A nanobody against Cupriavidus CheY

The starting design was a 114-residue nanobody that set all three CDR loops against the chemotaxis protein CheY from Cupriavidus.

Target sequence: MVAVIDDDPTIVESISDLLASVGHATLCFATATALLECPYLDAIACLISDIRMPVINGWQLAAILQQRRPGLQVVLMTAHDPAECGTHALPPDSVRILRKPFEAQQLLSAVEHAIGSRR

Starting nanobody: QVQLVESGGGLVQVGGSLRLSCVVSGSFFRHSLMGWYRQAPGKRREMVADIFNNGLIVYAGSVKGRFTISRDNAKKTSYLQMNNVKPEDTGVYYCRLQYGDGYWGQGTQVTVSS

The two are predicted to dock like this:
Amino acid sequence: MVAVIDDDPTIVESISDLLASVGHATLCFATATALLECPYLDAIACLISDIRMPVINGWQLAAILQQRRPGLQVVLMTAHDPAECGTHALPPDSVRILRKPFEAQQLLSAVEHAIGSRR
Amino acid sequence: QVQLVESGGGLVQVGGSLRLSCVVSGSFFRHSLMGWYRQAPGKRREMVADIFNNGLIVYAGSVKGRFTISRDNAKKTSYLQMNNVKPEDTGVYYCRLQYGDGYWGQGTQVTVSS
Repeated sequence: MVAVIDDDPTIVESISDLLASVGHATLCFATATALLECPYLDAIACLISDIRMPVINGWQLAAILQQRRPGLQVVLMTAHDPAECGTHALPPDSVRILRKPFEAQQLLSAVEHAIGSRR
Repeated sequence: QVQLVESGGGLVQVGGSLRLSCVVSGSFFRHSLMGWYRQAPGKRREMVADIFNNGLIVYAGSVKGRFTISRDNAKKTSYLQMNNVKPEDTGVYYCRLQYGDGYWGQGTQVTVSS
């Protein structure tokens, strides 16, 4: 099961359609808080999240999930913002970065690699 | 704005059957987890069944084997088939669409007479 968080519904819908086409169940959220309150959080194998979000951003969410769900794999989407690139710490092995704009193959490869790494 | 309208509630005898429908207007139906919840008098709202966008289904233990959830994406409709109903199934049944923060219908009353 793959969770998707972005405040742009067009992006969420496109990602959901792509993942469903290869057989993944998806859960779509507008915020990190909605994901954290989701009853299916323990069934999520991979999270695709925007970095820029209000209240809890993608980096903060990844840190929360690393403690709460250490096996959960995270793909963070970035728009090449210099402020985002100033984050500094190397991401953990469970966190991957996907730069916008990206092609469908880049997203599928990131998700499939993330799910494969859970083992 | 997404709106959900439940229908099909009413009075049903113990051991009987009832089918609830939830019609969704607006966007997001195809991409969303659809759910049915219920609230008995004096109790908290509880999950009854969820159906995912890929067709995966989860039931509450109390209804498994008796209730069936389904969806029709062309009609933007979710169904709850309630078979072999029990007095404990009495309550208000709510449809839920899980997209973003989630959306709820107004509810439909189901009353099981003994």

Numbering runs sequentially along each chain, without an antibody scheme. CDR1 faced a target helix, with Phe28 against target Pro9, and Arg30 and His31 engaging target Asp17. CDR2 covered the target's Ala25 to Leu27 stretch and its Tyr40. In CDR3, Tyr99 and Gly100 met the target strand at Cys28. All structures and binding outcomes described here were computed by a predictive model, not measured.

1. H31R was predicted to diminish binding. The histidine had rested against target Glu13 and Ser16 and hydrogen-bonded to Asp17. Arginine looked chemically suited to that acidic patch, but this variant could not be placed reliably, so its contacts offered no explanation.

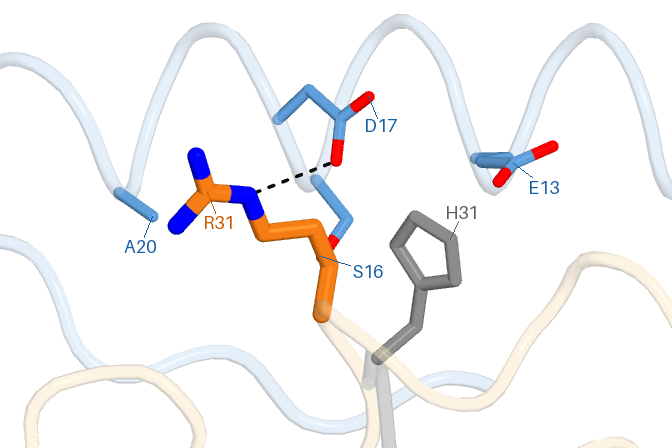
H31R beside target Glu13, Ser16 and Asp17, with the old side chain gray, the new one orange and target residues blue. In every panel, a dashed line is a polar contact in that particular model; the text follows the consensus of the predictions, so the two can differ.

2. With H31E, predicted binding was weaker. No dependable pose emerged. Replacing the histidine with a carboxylate beside target Glu13 and Asp17 probably traded a hydrogen bond for charge repulsion.

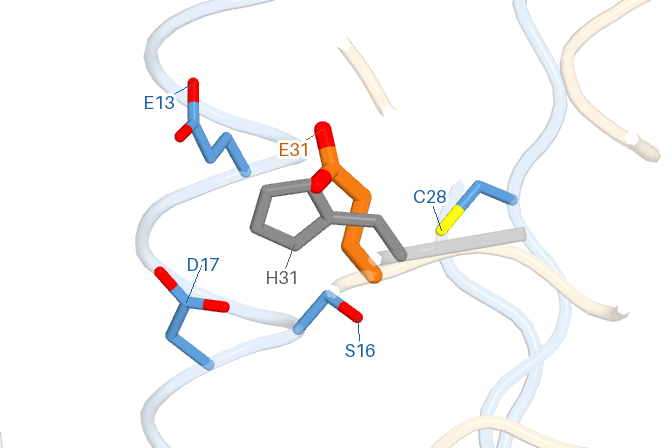
H31E with target Glu13, Ser16, Asp17 and Cys28.

3. D50K+N54R was predicted to be very harmful. Binder Asp50 had hydrogen-bonded to target Tyr40, and binder Asn54 had lain against target Ala25. Two long cations may have fitted these sites poorly, but the docking became uncertain and neither change could be blamed alone.

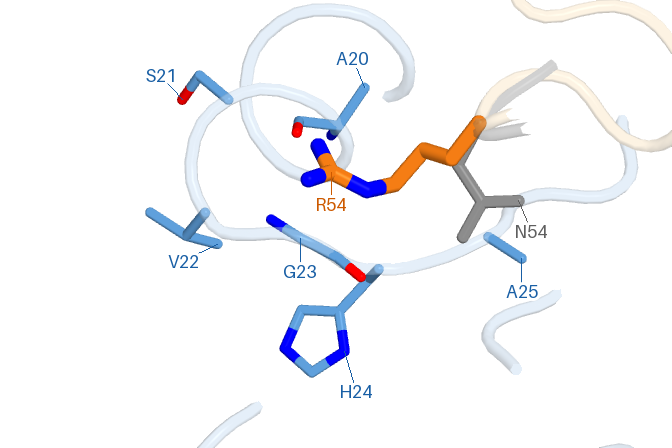
N54R laid onto the earlier design's pose, near target Gly23, His24 and Ala25.

4. Q98I was predicted to boost binding and became the incumbent. The glutamine had only grazed target Cys28 and Phe29, whereas isoleucine settled against target Phe29 and Pro39, a nonpolar pair that likely preferred a branched hydrocarbon to an amide. Binder Tyr99 also gained a hydrogen bond to target Glu13.

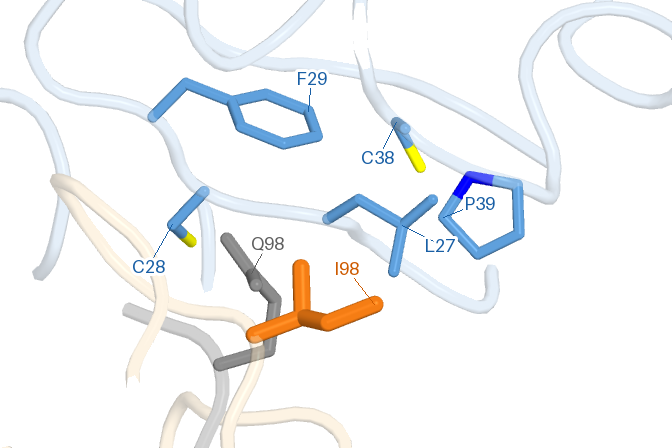
Q98I among target Cys28, Phe29 and Pro39.

5. F28M+F52A made predicted binding far weaker, leaving no convincing pose. Binder Phe28 had merely brushed target Glu13, but binder Phe52 had nestled among target Met1, Ala25, Leu27 and Tyr40. Emptying that hydrophobic site was the likelier cause, though the changes were not separated.

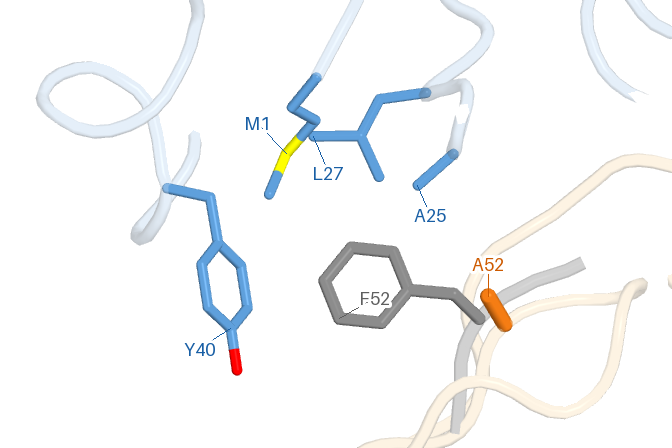
F52A laid onto the earlier design's pose, with target Met1, Ala25, Leu27 and Tyr40.

6. D50E was predicted to diminish binding sharply. The aspartate had both touched and hydrogen-bonded to target Tyr40. Glutamate kept the charge and added just one methylene, yet the complex became ill defined, suggesting that reach mattered here.

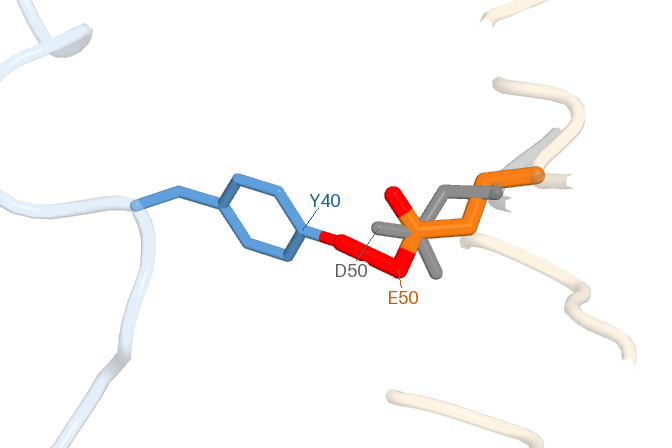
D50E beside target Tyr40.

7. Predicted binding was much weaker with Y99R. The tyrosine had lain on target Val12 and Cys28 while hydrogen-bonding to Glu13. Arginine might have paired with that acid, but it gave no reliable pose, perhaps because the ring's packing was missing.

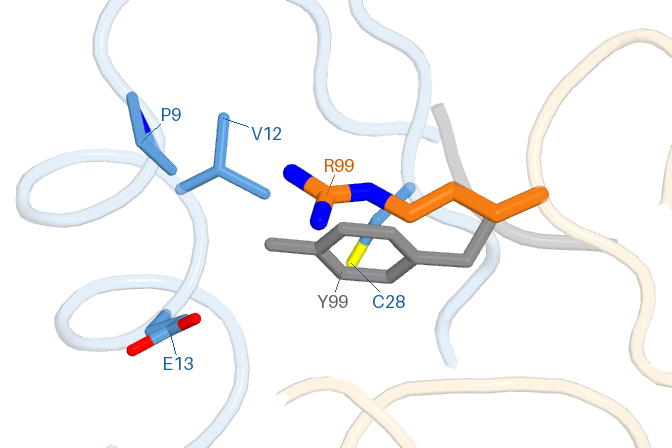
Y99R with target Pro9, Val12, Glu13 and Cys28.

8. R30G+Y99M was predicted to be severely harmful. It removed both the binder's salt bridge to target Asp17 and its ring over target Val12 and Cys28. Either loss could have accounted for the nanobody's uncertain placement.

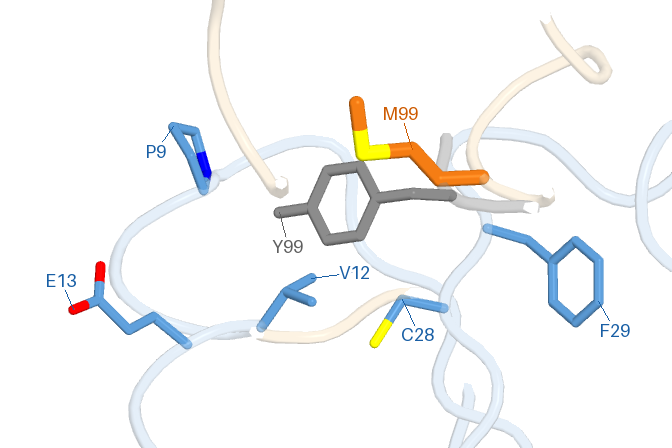
Y99M near target Val12, Glu13 and Cys28.

9. N54Y left predicted binding far weaker. The small asparagine had fitted against the target loop at His24 and Ala25. A bulky ring may have crowded that loop, although there was no trustworthy pose to confirm it.

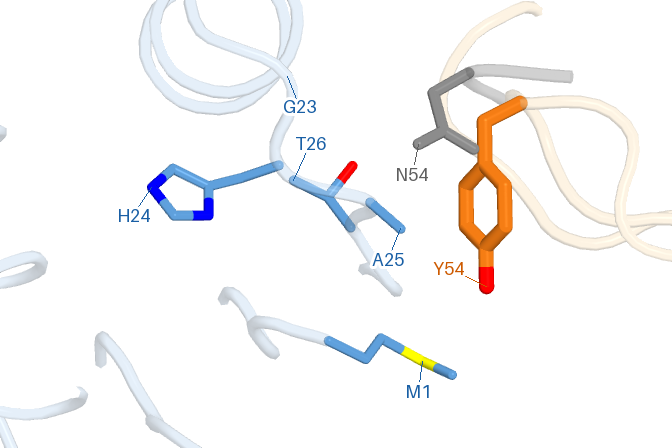
N54Y beside target Gly23, His24 and Ala25.

10. G100W was predicted to diminish binding. Tryptophan kept the glycine's main-chain hydrogen bond with target Cys28, added one with target Ala30, and touched target Asp7, Pro9, Val12 and Ala30. Binder Phe28 also settled against target Glu13. These gains did not explain the result, though the rigid indole may have been awkward to accommodate.

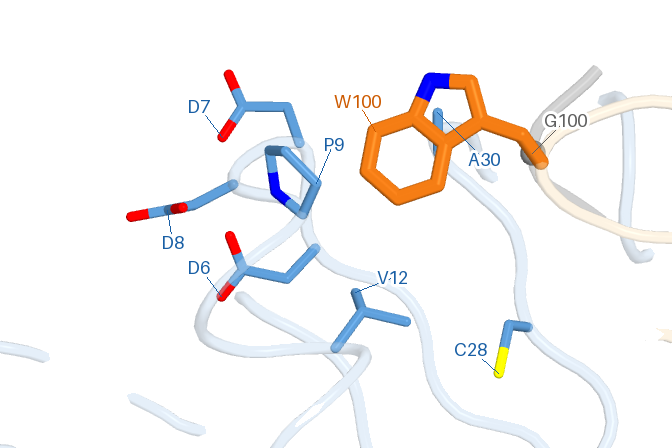
G100W among target Asp7, Pro9, Val12, Cys28 and Ala30.

11. G100M gave stronger predicted binding and joined Q98I in the incumbent. Methionine made the same main-chain bonds and reached the same target residues as tryptophan, plus target Phe29. Its slimmer, flexible chain probably filled the space left by glycine with less strain.

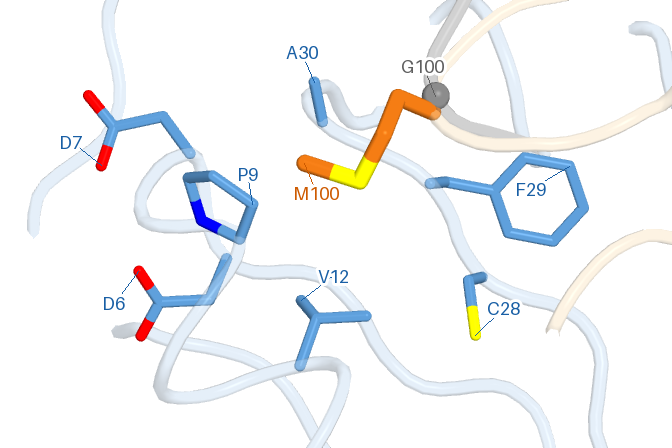
G100M among target Asp7, Pro9, Val12, Phe29 and Ala30.

12. D50S was predicted to be very harmful. No clear binding arrangement remained. Serine, shorter and uncharged, presumably could not reproduce the aspartate's hydrogen bond to target Tyr40. Taken with D50E, this pointed to a need for a precisely placed carboxylate.

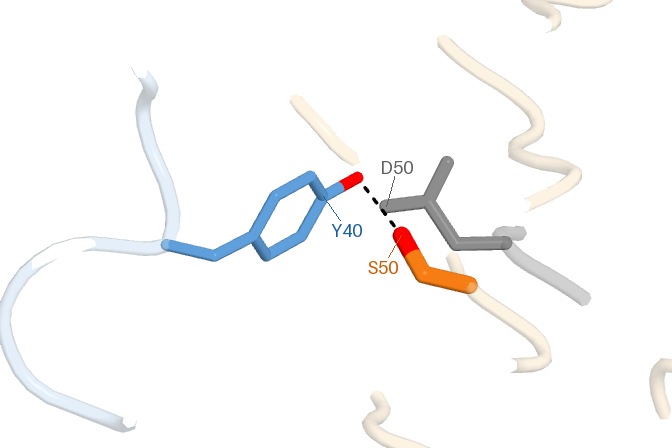
D50S next to target Tyr40.

13. With R30Y+M100Y, predicted binding was much weaker, and the pose was unresolved. The binder gave up its salt bridge to target Asp17 and exchanged the pliable methionine near target Pro9 and Val12 for a stiff ring. Both may have contributed.

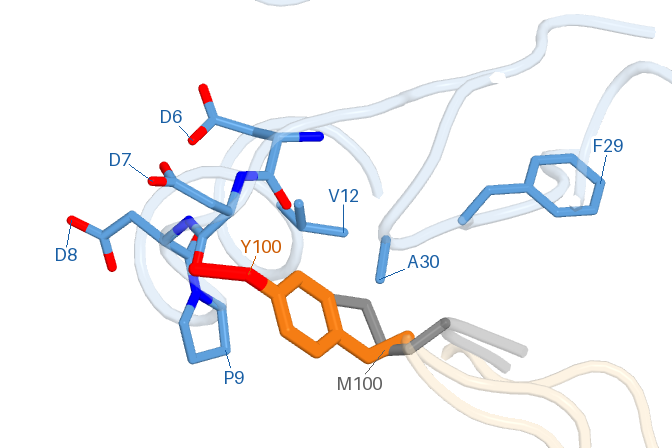
M100Y with target Asp7, Pro9, Val12, Phe29 and Ala30.

14. F28Y+Y99N was predicted to diminish binding greatly, and no credible complex formed. Binder Phe28 had been peripheral, whereas binder Tyr99 had touched target Cys28 and hydrogen-bonded to target Glu13. Shrinking the tyrosine was the more plausible cause, but it was not isolated.

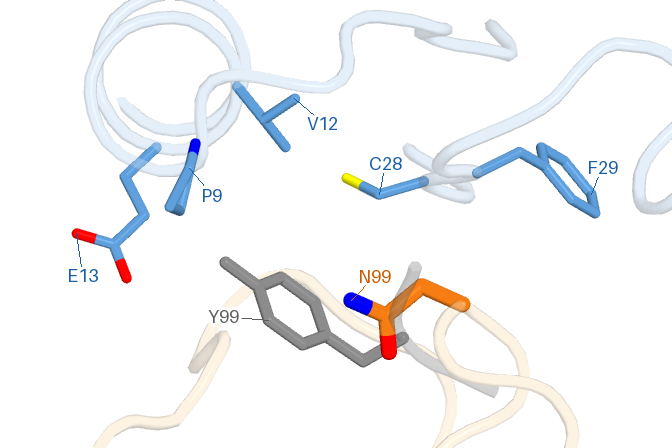
Y99N near target Val12, Glu13 and Cys28.

15. N53L was predicted to be strongly harmful. The asparagine had hydrogen-bonded to target Ser16 and to both the side chain and backbone of target Thr26. Leucine, similar in size but nonpolar, found no lasting contact, suggesting that the amide was what counted. Binder His31 and Phe52 also lost packing against target Glu13 and Ala25, respectively, although binder Val58 reached target Tyr40.

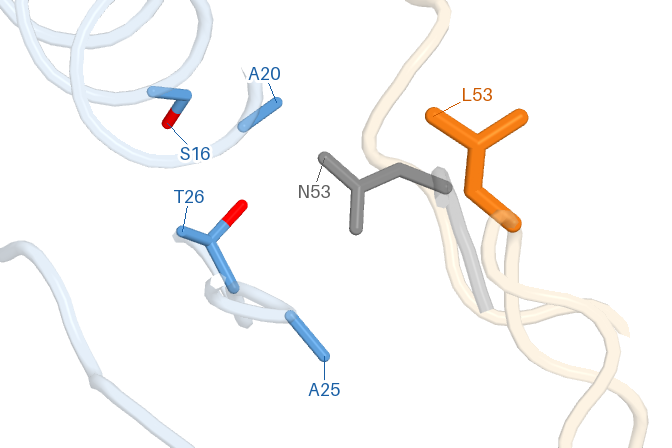
N53L with target Ser16, Ala20, Ala25 and Thr26.

16. H31R+G102S was predicted to boost binding, and both changes entered the incumbent. Where histidine had hydrogen-bonded to target Asp17, arginine formed salt bridges to both Glu13 and Asp17. Binder position 102 made no persistent contact before or after. Elsewhere, binder Tyr99 traded its bond to target Glu13 for contact with target Val12, while binder Asn53 and Met100 let go of target Ser16 and Phe29, respectively. The salt bridges were a tempting explanation, but H31R alone had been predicted to harm the starting design, so any benefit may have depended on Ser102 or the earlier CDR3 changes.

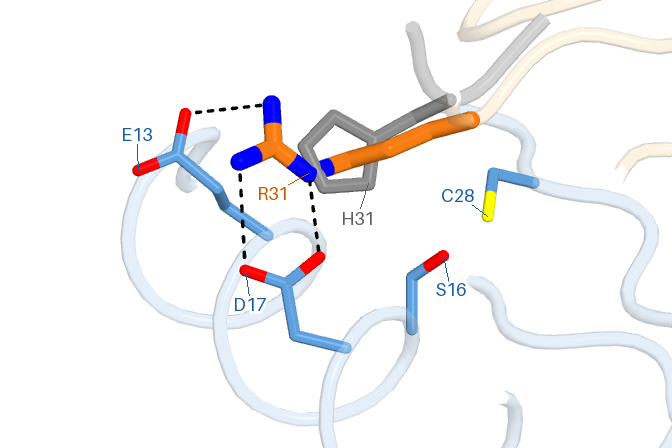
H31R with target Glu13, Ser16, Asp17 and Cys28.

17. Predicted binding became far weaker with F52V+Y99F. Valine still touched target Met1 and Leu27 but no longer reached Ala25 or Tyr40, while binder Phe99 kept the packing on target Val12 and Cys28. Binder Asn53 lost its bonds to target Thr26, and binder Arg31 its salt bridge to target Glu13. The smaller valine may have let CDR2 shift, though the missing tyrosine hydroxyl could also have mattered.

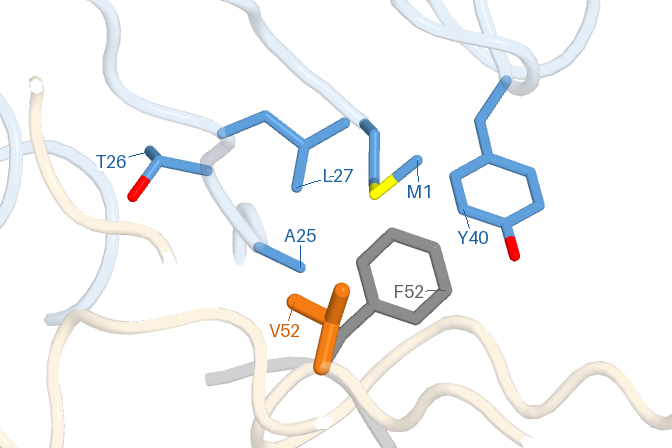
F52V among target Met1, Ala25, Thr26, Leu27 and Tyr40.

18. R31K+L56Y was predicted to be very harmful. Lysine preserved the salt bridges to target Glu13 and Asp17. Binder Leu56 had only skimmed target Ala25, and tyrosine found no stable partner. However, binder Phe52 lost target Ala25, and binder Asn54 lost target His24 and its bond to the Gly23 backbone. That hinted at a disturbed CDR2 without clearing the lysine of blame.

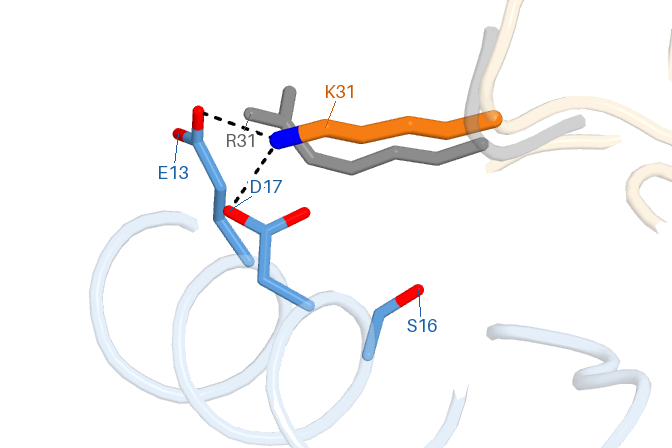
R31K beside target Glu13, Ser16 and Asp17.

The best design overall was variant 16, carrying H31R+Q98I+G100M+G102S. It had a confidently modelled interface and far stronger predicted binding than the start.

Final nanobody: QVQLVESGGGLVQVGGSLRLSCVVSGSFFRRSLMGWYRQAPGKRREMVADIFNNGLIVYAGSVKGRFTISRDNAKKTSYLQMNNVKPEDTGVYYCRLIYMDSYWGQGTQVTVSS

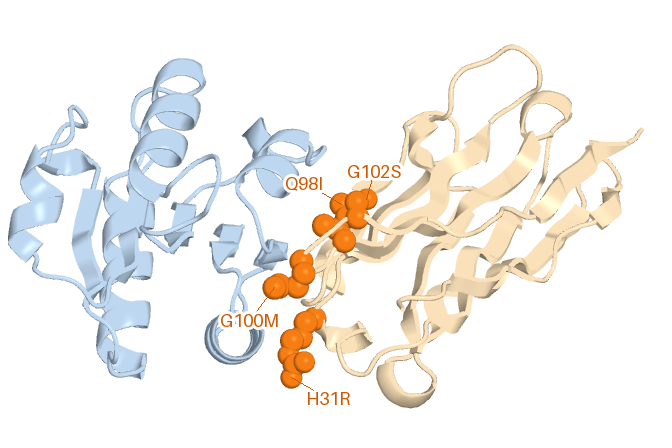
The whole final complex, with the target pale blue, the binder pale orange and side chains that differ from the start as orange spheres.

Against this face of CheY, the predictions favored a binder with hydrophobic packing in CDR3: Ile98 on target Phe29 and Pro39, Tyr99 over target Val12 and Cys28, and a flexible Met100 whose backbone paired with target Cys28 and Ala30. Around target Leu27 and Tyr40, they favored the binder's aromatic Phe52, accompanied by its Leu33 and Val58. Short polar side chains supplied the hydrogen bonds, from binder Asp50 to target Tyr40, Asn53 to target Thr26 and Asn54 to the target's Gly23 backbone. The acidic target helix suited binder Arg30 and, in the setting of the final CDR3, Arg31.

The predictions argued against resizing binder Asp50, removing the amide at 53, placing an acid at 31 or adding large rings at 54 or 100. Every variant that gave up the binder's Phe52 or Tyr99 also had much weaker predicted binding, although most carried a second change.